Interviewer: What chemical problem does this site pose?

Designer: The target, a TfoX C-terminal domain-containing protein from Bacillota, offers a largely helical surface where leucines and aromatic rings lie among charged side chains. A binder has to cover the greasy parts without burying charges that lack a partner. All structures and outcomes here are computed predictions, with no laboratory measurement behind them.

Interviewer: The target sequence is: MGVLSELPNIGEAVEKQLNQVGITTCEQLKECGSKQAWLKIRLIDSSACIHRLYALEGAIQGIRKNQLPPEIKAELKEFYMLYQPDKILNWLGEPHHGKDKDSD

Our first reference, a 68-residue minibinder, is: ESKRYEVTNIKKDKKTGDYEFRAIEYENGKEIKSKEITLPSEALAFAKNEKELKNILAVIAQVAFQNQ

Predicted structure:
């Protein structure tokens, strides 16, 4: 159990985060899926970037993240962009975080 | 000891497709604050089931409370 760092694209740091959110096996990661696993990590690590989402999907498919089909990367990017803070705040009717006196 | 976010009372408006829910912030197991949130249906377009929907809503709740 707990051999997630043997998967492509997954190192010790990402394995720790997966364990922290209750994903300790490859089967659990595959059942969860890359998008949902990424969201769980996002809740504990606000710096989770799109490359981590690609890394998770590549790990599930057993390939390096740069080998993901373009259609898959586009779908993952669409998902990633949908849940960025600026997008969420717009739905909530709130000013942008961290640059709240602005106007961009 | 840390902050945790839950969502309850999830409803979908049949006319608009909007989702309405109550977001709750807990700290050390105690409810600190809550708010009612309405989202357009596109926000939940990727949710395949209730588990995924709640996971997405938790992220949205976190952003809502952290940017108050």
């Amino acid at each position: 159990m707990g051999v997630l760092s043997e998967l492509p694209n997954i190192g010790e740091a990402v394995e720790k985060q997966l364990n922290q959110v209750g994903i300790t096996t490859c089967e659990q990661l595959k059942e969860c899926g890359s998008k949902q696993a990424w969201l769980k990590i996002r809740l504990i690590d606000s710096s989770a970037c799109i490359h981590r989402l690609y890394a998770l999907e590549g790990a599930i498919q057993g390939i390096r993240k740069n080998q993901l089909p373009p259609e898959i990367k586009a779908e993952l990017k669409e998902f990633y962009m949908l849940y960025q803070p600026d997008k969420i705040l717009n739905w909530l009717g709130e000013p942008h975080h961290g640059k709240d006196k602005d106007s961009d | 000891e840390s902050k945790r976010y839950e969502v309850t009372n999830i409803k979908k408006d049949k006319k608009t497709g909007d989702y309405e829910f109550r977001a709750i912030e807990y700290e050390n197991g105690k409810e600190i604050k809550s708010k009612e949130i309405t989202l357009p249906s596109e926000a939940l377009a990727f949710a395949k089931n209730e588990k995924e929907l709640k996971n997405i809503l938790a992220v949205i709740a976190q952003v809502a409370f952290q940017n108050q």

How do they meet?

Designer: The binder's helix lies against target Leu39, Leu43, Ile88 and Leu89, while a loop and a strand reach target Phe79, Leu82, Tyr83, Trp91 and Leu92. Each round changes the binder and compares it with the reference, the best design so far.

Interviewer: Round one changes Pro40 to Leu and Ile56 to Arg. What happens?

Designer: The pair is predicted to impair binding severely. In the reference, loop residue Pro40 rests on target Trp91, and helix residue Ile56 on target Leu39 and Tyr83. The variant has no reliable placement. Putting a charge in that greasy patch could be responsible, as could loosening the loop.

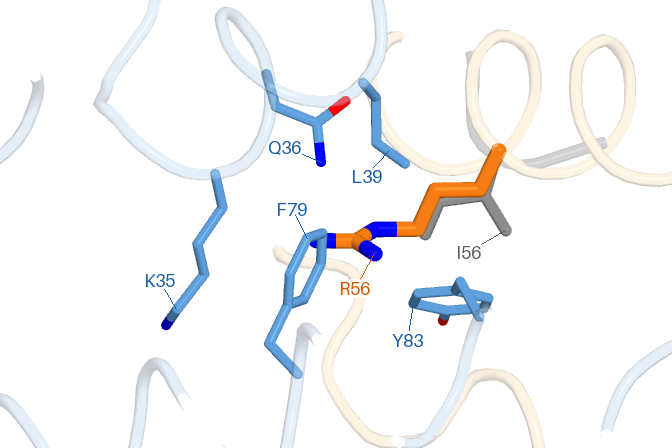
Ile56 to Arg, overlaid on the earlier pose near target Leu39 and Tyr83, with the old side chain gray, the new one orange and target residues blue. Dashes in these pictures mark polar contacts in a single prediction; a bond that most other predictions lack is treated as absent in the text.

Interviewer: What about Phe46 to Val, Glu52 to Ile and Ile56 to Ala?

Designer: Expect a far weaker binder, again with no trustworthy pose. The loop's Phe46 normally lies against target Lys35, Glu78, Phe79 and Leu82, and the helix's Glu52 against target Gln36. Shrinking both Phe46 and Ile56 probably removes too much nonpolar surface.

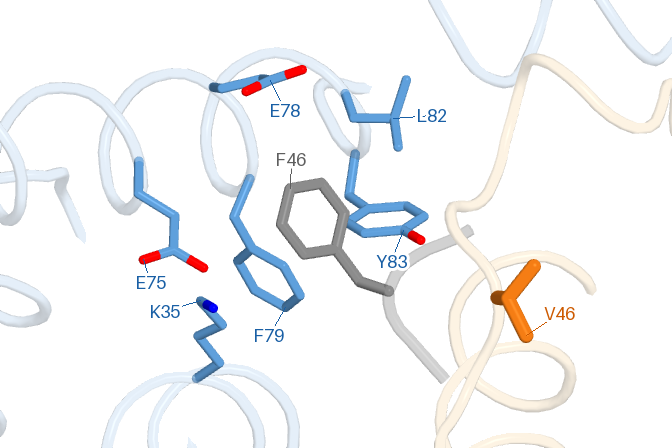
Phe46 to Val, overlaid on the earlier pose near target Lys35, Phe79 and Leu82.

Interviewer: Next come Glu52 to Gln and Ile60 to Val.

Designer: Predicted binding is essentially unchanged, so the reference stays. Gln52 still meets target Gln36, and Val60, in the helix, still meets target Ile88. Neither the charge at 52 nor isoleucine's extra carbon seems essential.

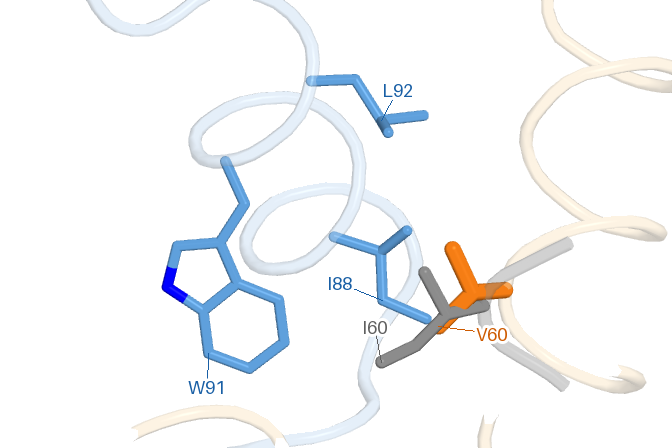
Ile60 to Val, with target Ile88, Trp91 and Leu92.

Interviewer: And Glu42 to Tyr, Asn55 to Asp and Val63 to Leu?

Designer: Together they are predicted to impair binding greatly. Loop position 42 trades its hydrogen bond to target Trp91 for contact with target Leu82. In the helix, Asp55 forms a salt bridge with target Lys40 but loses asparagine's hydrogen bonds to target Gln36; aspartate has no side-chain donor. Leu63 keeps target Ile88 but loses Leu89. Any of these could contribute.

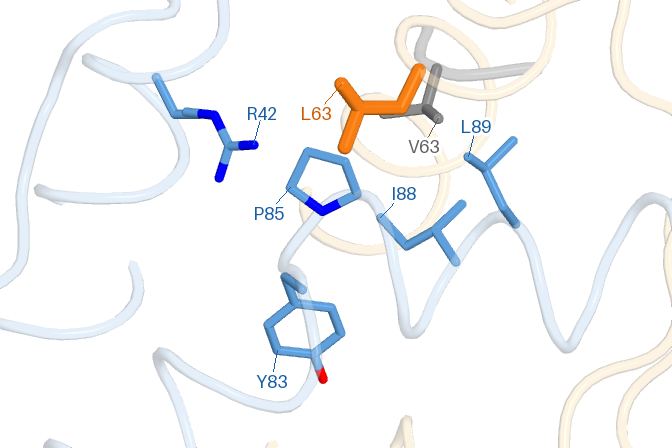
Val63 to Leu, with target Pro85, Ile88 and Leu89.

Interviewer: How do Ala43 to Trp and Glu52 to Tyr fare?

Designer: This is expected to be a much weaker binder. Trp43 keeps alanine's backbone hydrogen bond to target Tyr83 and its contact with Trp91, adding target Leu82, Lys87 and Ile88. Tyr52 adds target Leu39, while binder Ile37 leaves target Leu92. The added contacts don't explain the result, though the large rings may strain the fit.

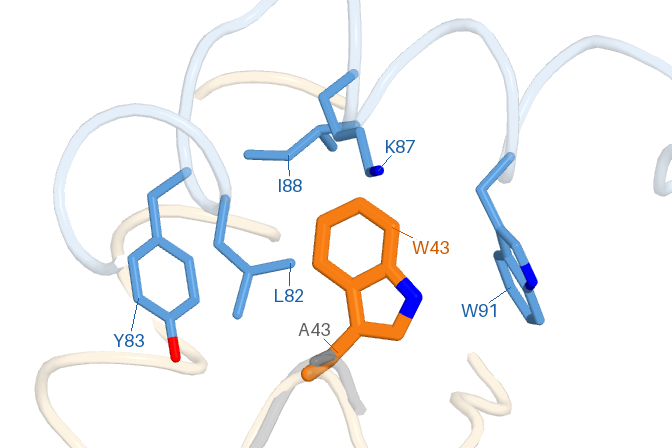
Ala43 to Trp, with target Leu82, Tyr83, Ile88 and Trp91.

Interviewer: Round six takes Glu42 to Gln and Leu44 to Pro.

Designer: That is predicted to impair binding. Gln42 loses the hydrogen bond to target Trp91, and Pro44, like the leucine, only grazes target Tyr83. The binder shifts, and its Glu52 swaps target Gln36 for a salt bridge with target Lys35. The lost charge or proline's restricted backbone may unsettle the loop.

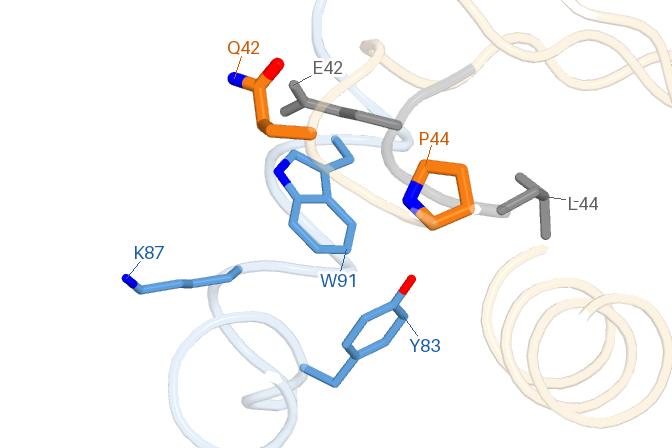
Glu42 to Gln and Leu44 to Pro, with target Tyr83, Lys87 and Trp91.

Interviewer: What follows from Tyr19 to Trp and Phe46 to Tyr?

Designer: The pair is predicted to improve binding and becomes the reference. Strand position 19 has no lasting target contact either way. Tyr46 holds target Lys35, Phe79 and Leu82, though not Glu78, and binder Ala58 now touches target Leu43. A ring with a polar tip plausibly suits this partly charged patch, but Trp19 could help indirectly.

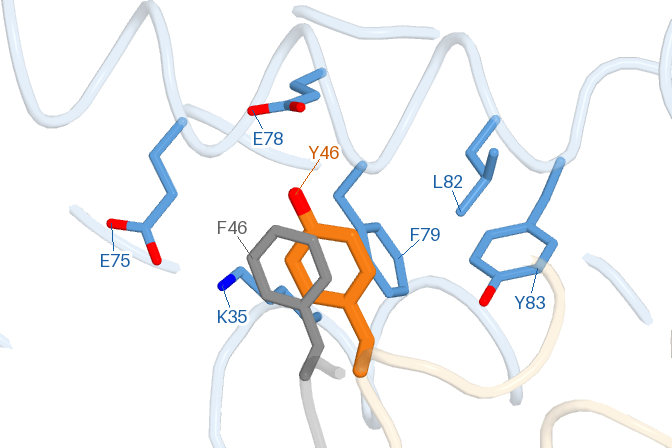
Phe46 to Tyr, with target Lys35, Glu78, Phe79 and Leu82.

Interviewer: Then Ile37 to Val and Glu42 to Thr?

Designer: A much weaker binder is expected. In this reference, Glu42 has a salt bridge with target Lys87 as well as the hydrogen bond to Trp91; short, neutral threonine makes neither. Val37, on the strand, scarcely reaches target Leu92, and binder Ile56 loses target Leu39. Both replacements seem short of reach.

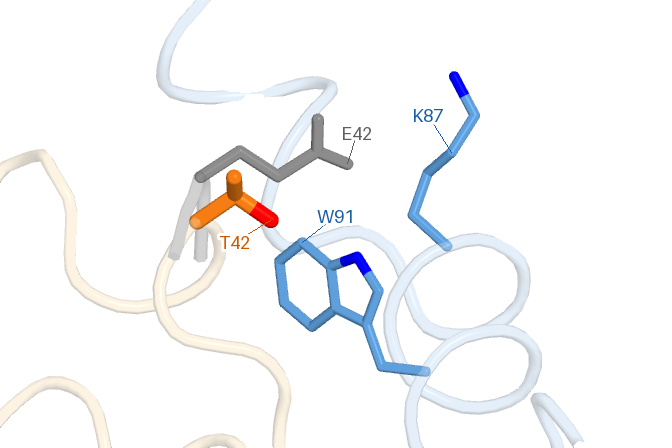
Glu42 to Thr, with target Lys87 and Trp91.

Interviewer: What do Pro40 to Ala and Val63 to Ala do?

Designer: They are predicted to impair binding sharply. Ala40 gives up target Trp91, and binder Glu42 loses its hydrogen bond to that ring. Ala63 retains target Ile88 but not Leu89. A lone methyl probably covers too little at one or both positions.

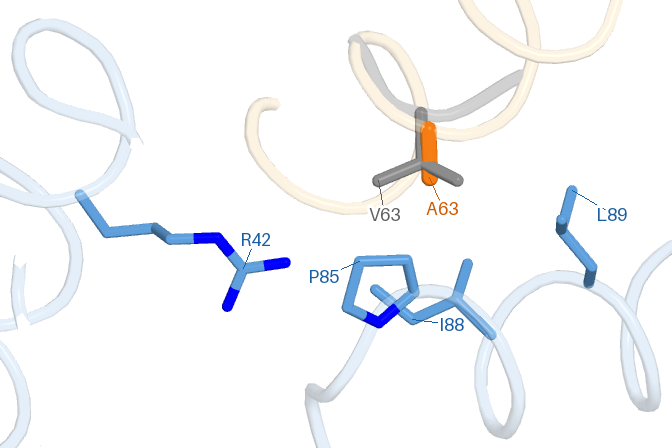
Val63 to Ala, with target Pro85, Ile88 and Leu89.

Interviewer: Round ten combines Arg22 to His, Ala45 to Lys and Glu52 to Asp.

Designer: This one is expected to be a stronger binder, and all three carry forward. Strand position 22 stays out of contact, Lys45 brushes target Glu78 and Tyr83 from the loop, and Asp52 keeps target Gln36. Binder Tyr46 gains target Tyr83 and a backbone hydrogen bond to Gln36, although binder Ile37 loses target Leu92. A better seated loop, with lysine near an acid, may be the reason.

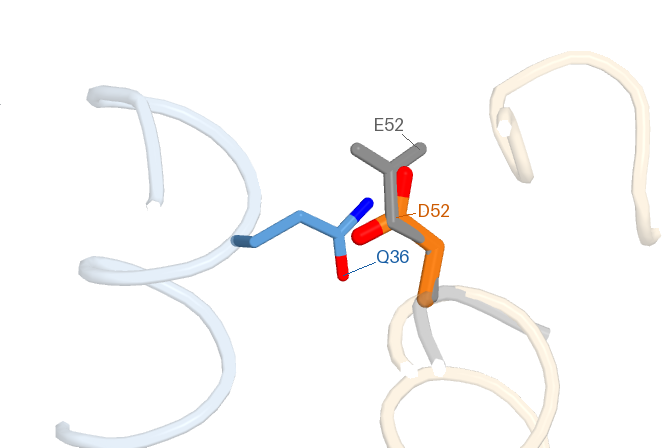
Glu52 to Asp, with target Gln36.

Interviewer: How about Leu44 to His and Tyr46 to Ile?

Designer: The changes are predicted to impair binding heavily, leaving no dependable pose. Leu44 only skims target Tyr83, whereas Tyr46 spans target Lys35, Phe79, Leu82 and Tyr83. I suspect the missing ring, since a branched side chain cannot offer that flat face, but His44 may share the blame.

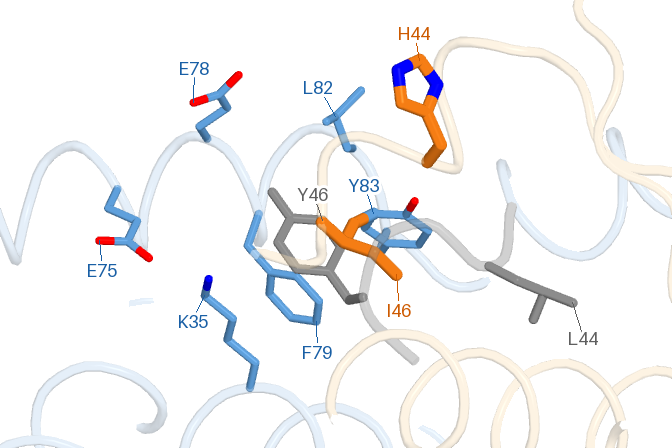
Tyr46 to Ile and Leu44 to His, with target Lys35, Phe79, Leu82 and Tyr83.

Interviewer: And Glu42 to Leu with Asn67 to Ile?

Designer: The prediction is a weaker binder. Leu42 touches target Leu82 but surrenders glutamate's links to target Lys87 and Trp91. Ile67, at the helix end, meets target Leu89 as asparagine does. Binder Ile37 and Ala64 pick up target Leu92, yet the added greasy contact apparently fails to replace the polar pairing.

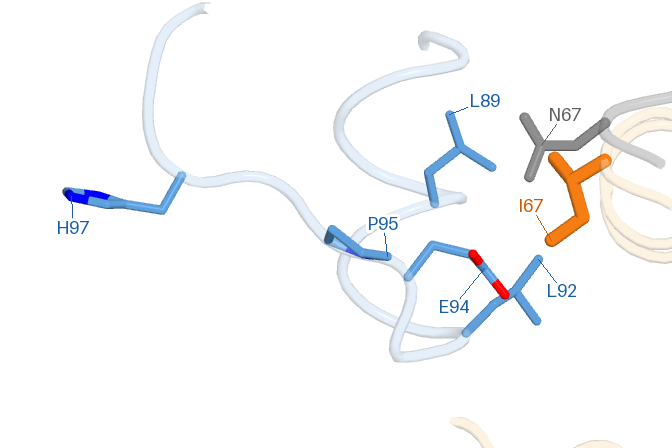
Asn67 to Ile, with target Leu89, Pro95 and His97.

Interviewer: Next are Leu39 to Lys and Ile60 to Tyr.

Designer: Expect a far weaker binder. Strand residue Leu39 lies on target Trp91, while lysine hardly touches it. Tyr60 spreads beyond target Ile88 to Tyr83, Trp91 and Leu92, but binder Glu42 loses Trp91 and binder Val59 loses target Arg42. The ring may crowd the interface, or the charge may be unwelcome.

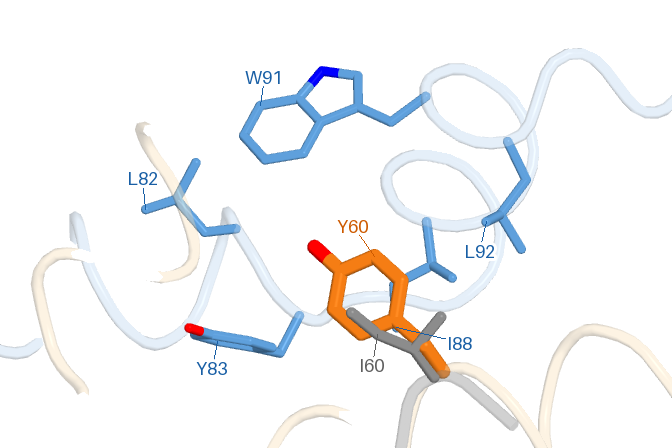
Ile60 to Tyr, with target Tyr83, Ile88, Trp91 and Leu92.

Interviewer: What of Glu36 to Asp, Val63 to Thr and Asn67 to His?

Designer: Binding is predicted to stay about level, and the reference stands. Strand position 36 makes no steady contact, and His67 keeps target Leu89. Thr63 preserves valine's contacts with target Pro85, Ile88 and Leu89. Threonine shares valine's branched shape, unlike leucine or alanine, so shape may matter most there.

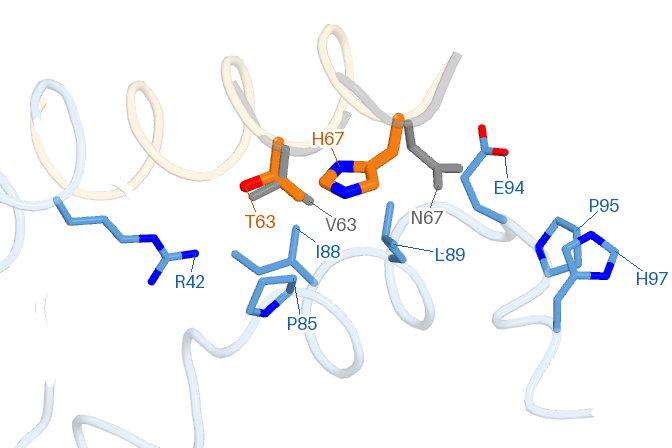
Val63 to Thr and Asn67 to His, with target Pro85, Ile88, Leu89 and His97.

Interviewer: Now Ile37 to Ser, Pro40 to Lys and Tyr46 to Asn?

Designer: These are predicted to impair binding drastically. Ser37 lightly touches target Leu92, Gly93 and Pro95, and Lys40 forms a backbone hydrogen bond with target Trp91. Of tyrosine's partners, Asn46 keeps only target Leu82. The binder moves, and its Asp52 and Asn55 lose interactions with target Gln36. Without the ring, that side may lack an anchor.

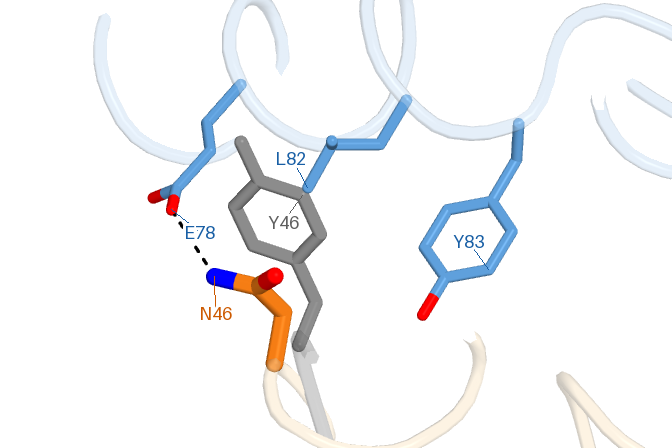
Tyr46 to Asn, with the old binder overlaid on the new pose near target Glu78, Leu82 and Tyr83.

Interviewer: And Lys33 to Arg with Leu39 to Val?

Designer: The pair is predicted to improve binding, and both are kept. Strand position 33 has no steady contact before or after. Val39 leaves target Trp91 and just grazes Leu92. Binder Glu42 loses its hydrogen bond to Trp91, while binder Asn67 gains one to the backbone of target His97. These contacts don't clearly explain the gain.

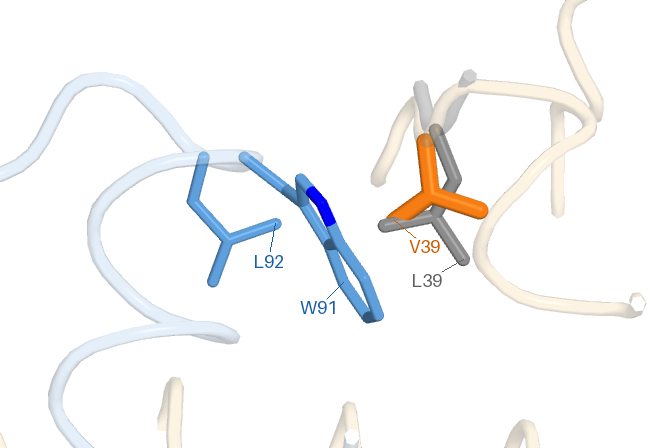
Leu39 to Val, with target Trp91 and Leu92.

Interviewer: Which design comes out best overall?

Designer: That last one, expected to be a far stronger binder than the start, with a confidently modelled interface. It carries Trp19, His22, Arg33, Val39, Lys45, Tyr46 and Asp52.

Its sequence is: ESKRYEVTNIKKDKKTGDWEFHAIEYENGKEIRSKEITVPSEALKYAKNEKDLKNILAVIAQVAFQNQ

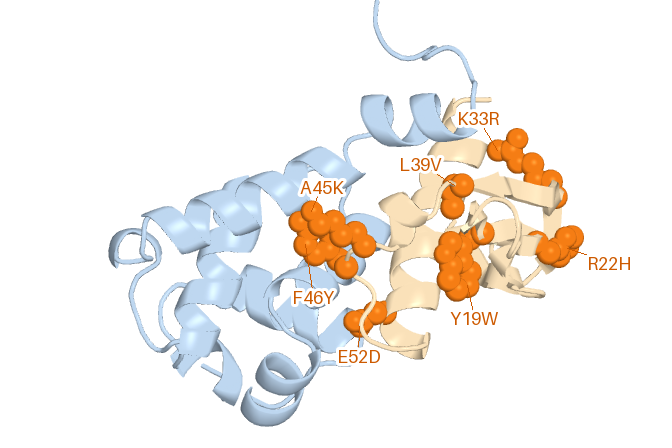
The final complex, with the target pale blue, the binder pale orange and side chains that differ from the start as orange spheres.

Interviewer: So what does this target want from a binder?

Designer: Changes come in groups, so single preferences are inferences. In the binder's loop, the predictions favor an aromatic ring at 46 against target Lys35, Phe79, Leu82 and Tyr83, with Pro40 and a small Ala43 against target Trp91. They favor Glu42 and Lys45, which finish in salt bridges with target Lys87 and Glu78 respectively.

Along the binder's helix, they favor Asn55 hydrogen bonding to target Gln36, with a polar neighbor at 52, and compact branched side chains at 56, 59, 60 and 63 covering target Tyr83, Leu43, Ile88 and Leu89. Binder Gln62 and Asn67 add hydrogen bonds to the target's backbone.

They argue against removing the ring at 46, replacing Pro40 or Glu42, putting charges at 39 or 56, shrinking 56 or 63 to alanine, and forcing large rings into 43 or 60. Touching more of this target does not by itself improve predicted binding.